How do you grip a surface that is both greasy and acidic? This site, on a YokU family protein from Bacillaceae, sets tryptophan, methionine and isoleucine side chains among carboxylates. A binder has to cover the nonpolar parts while leaving the charges either partnered or wet.

The target sequence: MQCKWCNSVNAFDSLEPAYWELPDGTRAVEMKDVPSIKCPDCDMVYIEEDMIEKIETHLMLINTKNLGATFTFKEFMDQPTLLKKNYFALNENS

The starting antibody Fv: VH: EVQLVESGGGLVQPGGSLRLSCAASGYTFTVYPMNWVRQAPGKGLEWVGWINPSSGKATYAADFKRRFTFSLDTSKSTAYLQMNSLRAEDTAVYYCAKAAGLQLGPYFYMDVWGQGTLVTVSS VL: DIQMTQSPSSLSASVGDRVTITCSASQDIGKSLNWYQQKPGKAPKVLIYFANRLQSGVPSRFSGSGSGTDFTLTISSLQPEDFATYYCQQDDKAPLTFGQGTKVEIK

In silico complex, binder last:
Amino acid sequence: MQCKWCNSVNAFDSLEPAYWELPDGTRAVEMKDVPSIKCPDCDMVYIEEDMIEKIETHLMLINTKNLGATFTFKEFMDQPTLLKKNYFALNENS
Amino acid sequence: EVQLVESGGGLVQPGGSLRLSCAASGYTFTVYPMNWVRQAPGKGLEWVGWINPSSGKATYAADFKRRFTFSLDTSKSTAYLQMNSLRAEDTAVYYCAKAAGLQLGPYFYMDVWGQGTLVTVSS
Amino acid sequence: DIQMTQSPSSLSASVGDRVTITCSASQDIGKSLNWYQQKPGKAPKVLIYFANRLQSGVPSRFSGSGSGTDFTLTISSLQPEDFATYYCQQDDKAPLTFGQGTKVEIK
């Protein structure tokens, strides 16, 4: 695929680490195995915009206190959203 | 504190050469791309290119590819811009600017700029 | 190369005015658009990234909007320190390109 940084046609899908500042600004975290694009010709790694939006949206919907300083993209996406978790959890425990 | 300090600007005759330095501090130099951006007097901003400091690989805007070369000294956290065959139209303030990148998020906007160094190309 | 066109090239405004600056890309760049402020004799300073994200330390009177090809920077109530030149810049594809700038002057 085409690299957005050097226009090489040799860019490919890869799983890469990325660092993210939490929305509250309190800390940065390392997310491992993020779906990314890597270019062997310029050595840049970047994340597609729709994936950035997906991660940012999920960060706003989960309780990040259950995550450490380092976690995988899978662990991150497997976190229950607060709205859905609160609704079903309250009904089951009552 | 993240800081970038450019140096090496000055007066040079057409056809001459000049090497600019960008000394970086307060962050891990090899993690973030380094941009070079210039601004002719009274004009807008023009991207010259960037260098990946972990690999030394560079991308240049087309107008500069044959005359300008980026390099690094990672032991000194310093980026260099070698300018050759200078022309009057290369007269500008030259900035180095750090991309934000992976340590602050997935974004690559230019979050820290130096104060610039003036290059004047005049007969 | 992606051309970035700003409008207007300059404007005059009073303290307290709402100011709107537009930026158009020659092709779809998604949200890969940044806004910089530059005061005379100083380096540019980032205000907005990824079309609408406010940089830390930037006053909330600044906001960005748009995606695709058309983008807007808004200053909701202009302050004396906001008289400057503003540049949009795309980082969707190299070469990185800037708009020509919009100078905001005191009326």

I mark heavy-chain residues H: and light-chain residues L:, numbered sequentially along each chain, and target residues carry no prefix. Every structure and effect I describe comes from a computed model of the complex, and none is measured. Each mutant is compared with the running best, initially the starting Fv.

We begin with L:D91P, in CDR-L3, where the aspartate only grazes K4 and W5. As a variant of the running best, it is a weaker predicted binder. The proline just brushes W5, and the pose shifts: H:P33 leaves M44, while H:W47 meets W5. I infer that the aspartate helps set the loop's shape or the binder's seating.

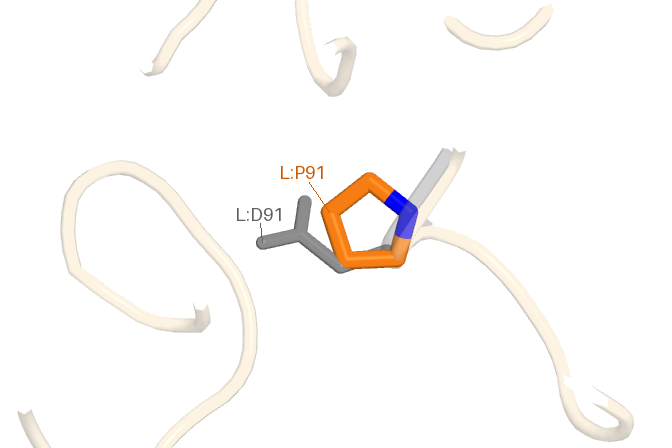
L:D91P, with the old binder laid onto the new pose and no target residue near enough to draw; close-ups show old side chains in gray, new ones in orange and target residues in blue. Each close-up shows one of several predicted models, with close polar atoms joined by dashes; the text goes by what most predictions agree on, which may be fewer bonds.

Next is H:Y107E, in CDR-H3. The tyrosine lies against I52 and hydrogen-bonds to E56. After this change, the binder is predicted to bind far more loosely. The glutamate finds no stable contact, probably because it covers I52 poorly and brings negative charge toward an acidic helix.

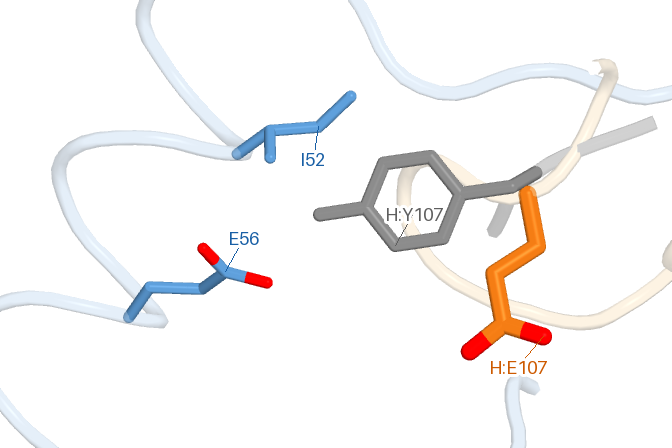
H:Y107E, with target residues I52 and E56.

Now L:K31R, in CDR-L1. The lysine rests against E53 and forms a salt bridge with it, while its backbone hydrogen-bonds to E49. This mutant behaves in the model as a binder about equivalent to the running best. Arginine preserves those interactions, so either cation seems to serve. The lysine stays.

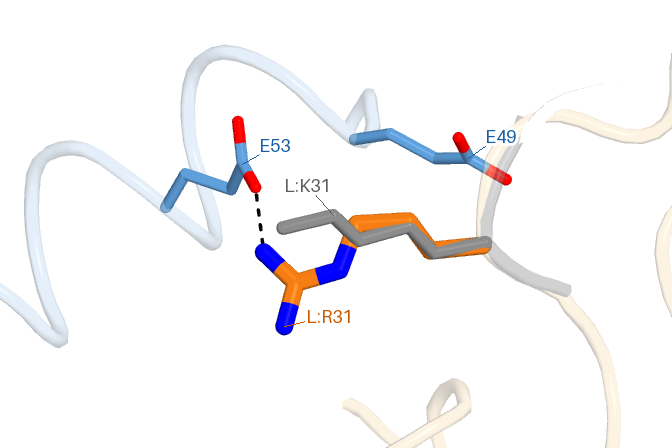
L:K31R, with target residues E49 and E53.

L:D91N swaps the aspartate near K4 and W5 for its neutral amide. The predicted direction for binding is downward. Asparagine holds no lasting contact, and the pose shifts again, with H:P33 off M44 and H:S55 no longer nestled against D43. Since even this close mimic disturbs the fit, the carboxylate itself may matter.

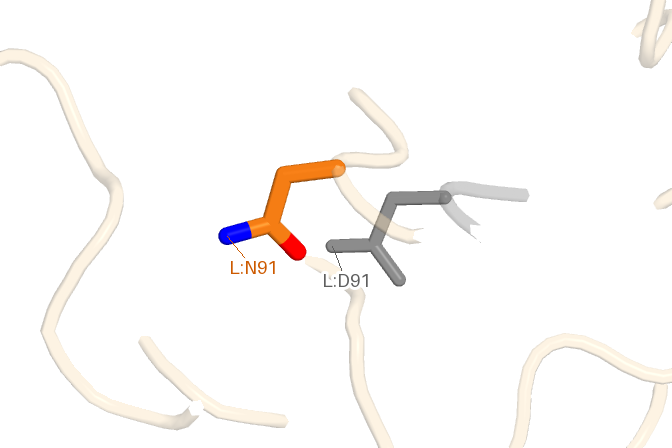
L:D91N, with no target residue near enough to draw.

Take H:F108I, where the CDR-H3 phenylalanine spans W5 and M44. Once isoleucine is in place, the modelled binder holds the target more loosely. It reaches W5 but not M44, and H:S55 loses its hydrogen bond to D43. The smaller, branched side chain seems unable to span the patch.

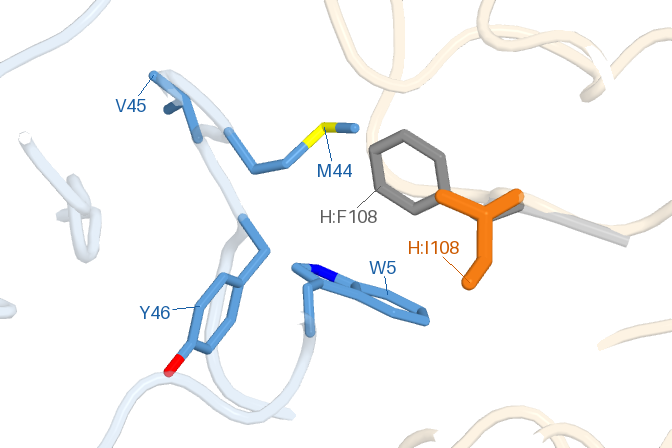
H:F108I, with target residues W5, M44, V45 and Y46.

H:F108L offers a different branching pattern in place of the same ring between W5 and M44. This variant is a weaker predicted binder than the running best. Leucine also keeps W5 and misses M44, suggesting that the position needs the ring's reach as well as its greasiness.

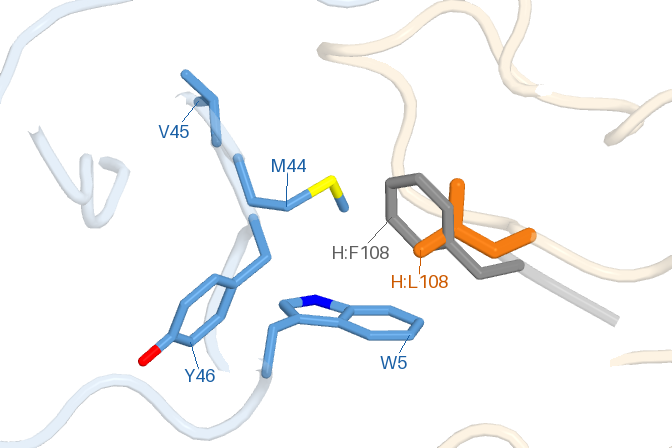
H:F108L, with target residues W5, M44, V45 and Y46.

L:K93D reverses the charge of a CDR-L3 lysine that only skims Q2, K4 and N7. After this change, binding is expected to be looser. The aspartate settles against K4, which looks reasonable, so the contacts do not explain the result. Extra negative charge may simply be unwelcome near this acidic target.

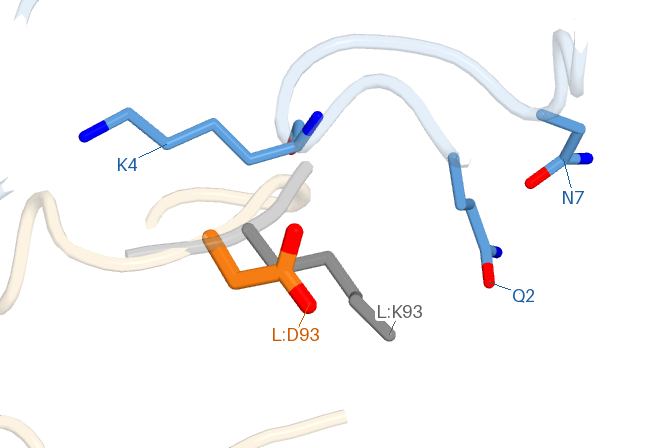
L:K93D, with target residues Q2, K4 and N7.

Consider L:S32L, in CDR-L1, where the serine hydrogen-bonds to E49 through both backbone and side chain. The mutant behaves in the model as an improved binder and becomes the running best. Leucine trades those bonds for nonpolar contact with E49. L:K31 also loses its backbone bond to E49, but the negative L:D92 is no longer close to that glutamate. Better packing and less repulsion could both contribute.

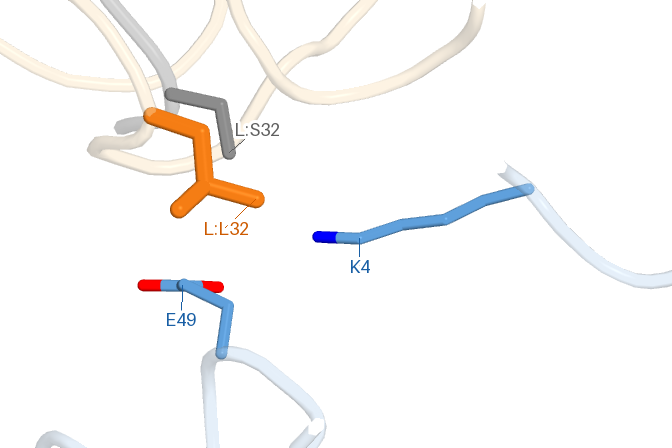
L:S32L, with target residues K4 and E49.

In CDR-H2, H:N52F replaces an asparagine that hydrogen-bonds to the backbone of C42 and D43. Predicted binding goes down. The ring leans on D43 but cannot make those bonds, so the trade probably leaves polar backbone groups without a partner.

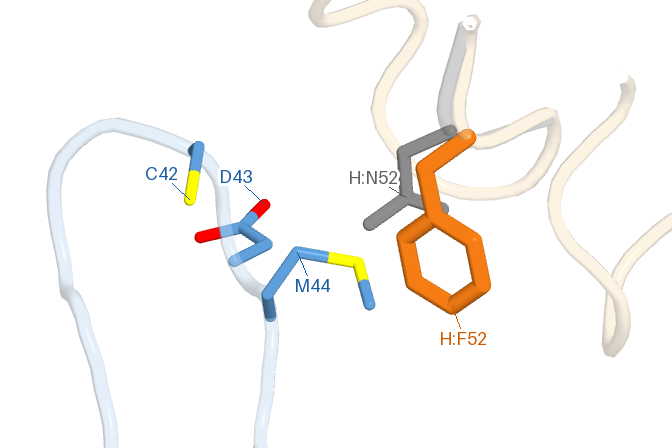
H:N52F, with target residues C42, D43 and M44.

L:L96Y enlarges a CDR-L3 leucine that sits against W5. With tyrosine there, the binder is predicted to hold the target more loosely. The tyrosine keeps W5 and hydrogen-bonds to the K4 backbone, and its neighbors gain bonds too. However, H:N52 and H:S55 lose their hydrogen bonds to D43, so the extra bulk may ease CDR-H2 out of position.

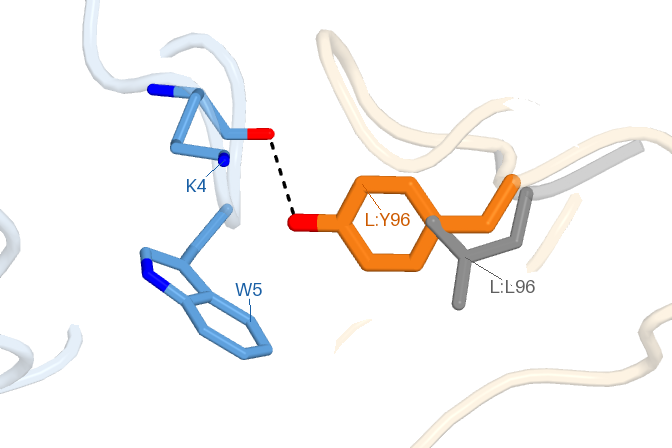
L:L96Y, with target residues K4 and W5.

H:Q103G removes a CDR-H3 side chain that hardly reaches Y19. As a variant of the running best, it is predicted to be about equally effective. Glycine is just as marginal against Y19, and L:K31 regains its backbone bond to E49. The glutamine appears to add little, though we keep it.

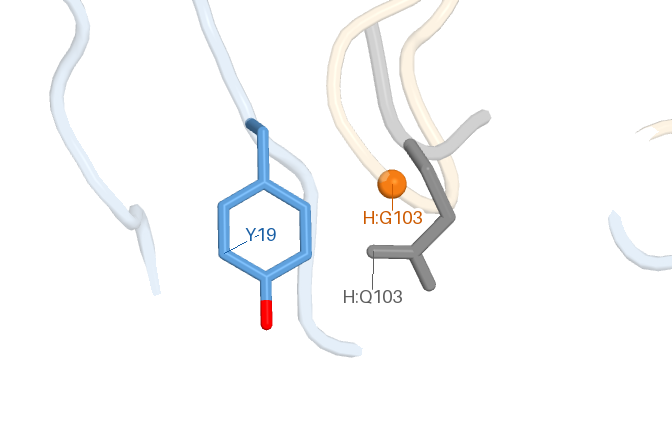
H:Q103G, with target residue Y19.

Then comes H:W50K, in CDR-H2, where the indole lies against W5 and M44. After this change, the model suggests looser binding. Lysine still touches both, but H:N52 loses its bond to the C42 backbone. A thin, charged chain is presumably a poor substitute for a broad ring on this nonpolar patch.

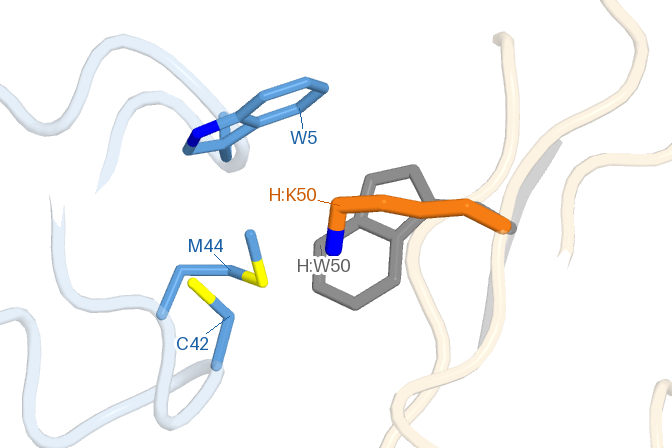
H:W50K, with target residues W5, C42 and M44.

H:Y107D puts a short acid in place of the tyrosine that engages I52 and E56. This mutant behaves in the model as a severely compromised binder. Its placement is too uncertain to read contacts from. The result agrees with the glutamate mutant, but neither separates the cost of losing tyrosine from that of adding charge.

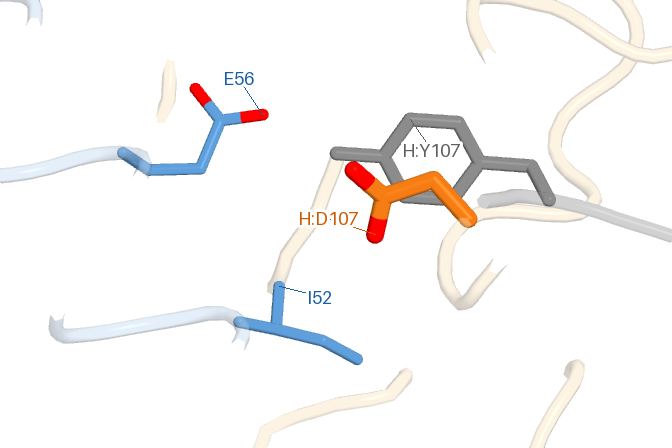
H:Y107D, with target residues I52 and E56.

In CDR-L2, L:R53K alters an arginine that, in the running best, lies against E56 and forms a salt bridge with it. Predicted binding goes up, and we carry the change forward. Lysine keeps the same interactions, and L:K31 recovers its backbone bond to E49. That bond also returned with H:Q103G, without benefit, so the contacts leave this gain unexplained.

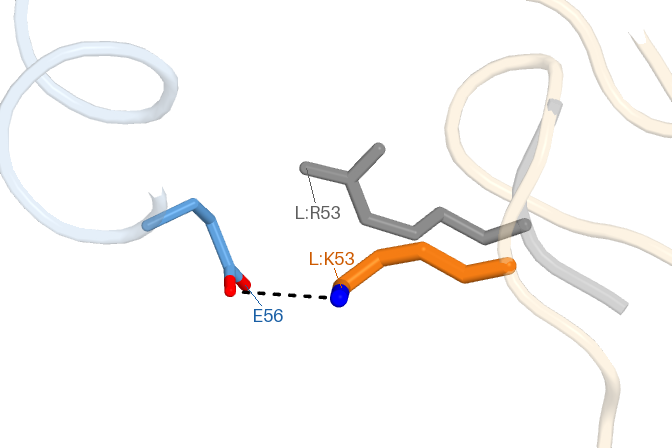
L:R53K, with target residue E56.

L:K31E reverses the charge of the lysine that pairs with E53 and bonds through its backbone to E49. Once glutamate is there, predicted binding is far looser. The backbone bond survives, but the salt bridge is gone and the new carboxylate sits close to E49 and E53. Given that arginine is tolerated, charge is the likely cause.

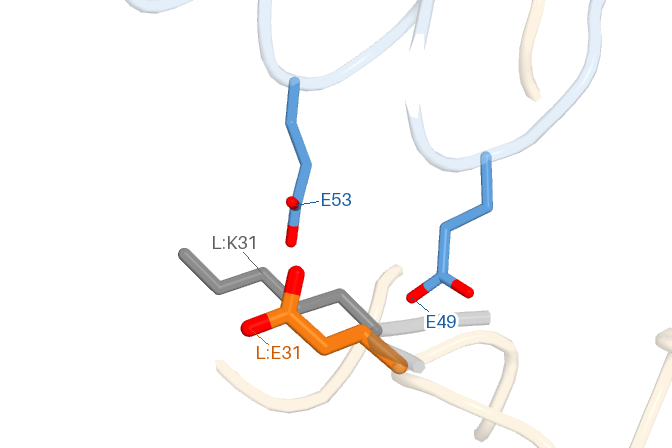
L:K31E, with target residues E49 and E53.

L:L32F puts a ring in place of the leucine resting on E49. This variant is a stronger predicted binder and becomes the running best. Phenylalanine keeps E49 and extends to I52, while L:K31 shifts its packing from E53 to E49 and retains its salt bridge. From serine to leucine to phenylalanine, covering more of this helix seems to pay.

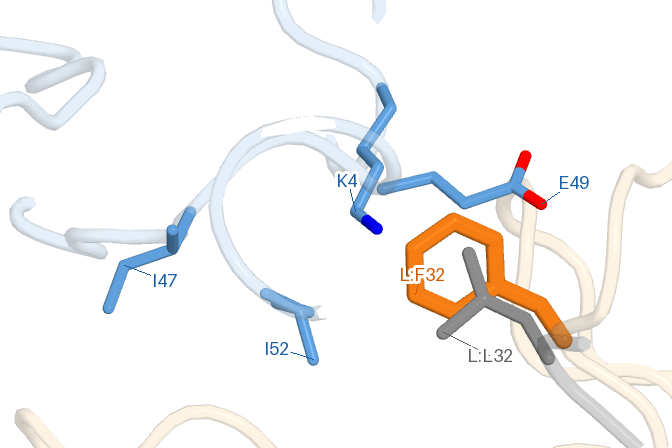
L:L32F, with target residues K4, I47, E49 and I52.

That mutant is the best overall, differing from the start by L:S32F and L:R53K. It is predicted to bind far better than the starting Fv, with a confidently modelled interface.

Its sequence: VH: EVQLVESGGGLVQPGGSLRLSCAASGYTFTVYPMNWVRQAPGKGLEWVGWINPSSGKATYAADFKRRFTFSLDTSKSTAYLQMNSLRAEDTAVYYCAKAAGLQLGPYFYMDVWGQGTLVTVSS VL: DIQMTQSPSSLSASVGDRVTITCSASQDIGKFLNWYQQKPGKAPKVLIYFANKLQSGVPSRFSGSGSGTDFTLTISSLQPEDFATYYCQQDDKAPLTFGQGTKVEIK

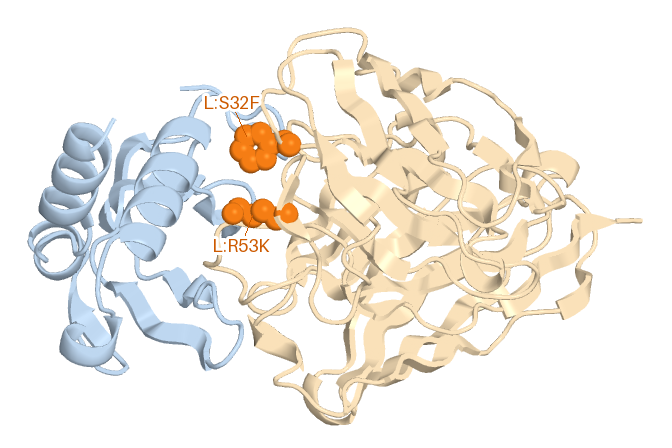
The whole final complex, with the target pale blue, the binder pale orange and the side chains that differ from the start as orange spheres.

So what does this target want? On the W5 and M44 patch, the predictions favor broad aromatics at H:50 and H:108, with leucine rather than the bulkier tyrosine at L:96. Alongside, they favor the small, polar H:N52 for bonding to the target backbone, near the salt bridge from H:K57 to D43.

On the helix bearing E49, I52, E53 and E56, they favor rings flanked by positive charges. That means phenylalanine at L:32 and tyrosine at H:107 over I52, lysine or arginine at L:31 for E53, and lysine at L:53 for E56.

The predictions argue against acids at L:31, H:107 and L:93, against shrinking the rings over W5 and M44, and against replacing L:D91, which seems to support the pose despite its faint contact. Above all, they favor covering the nonpolar surface while meeting the neighboring carboxylates with positive charge.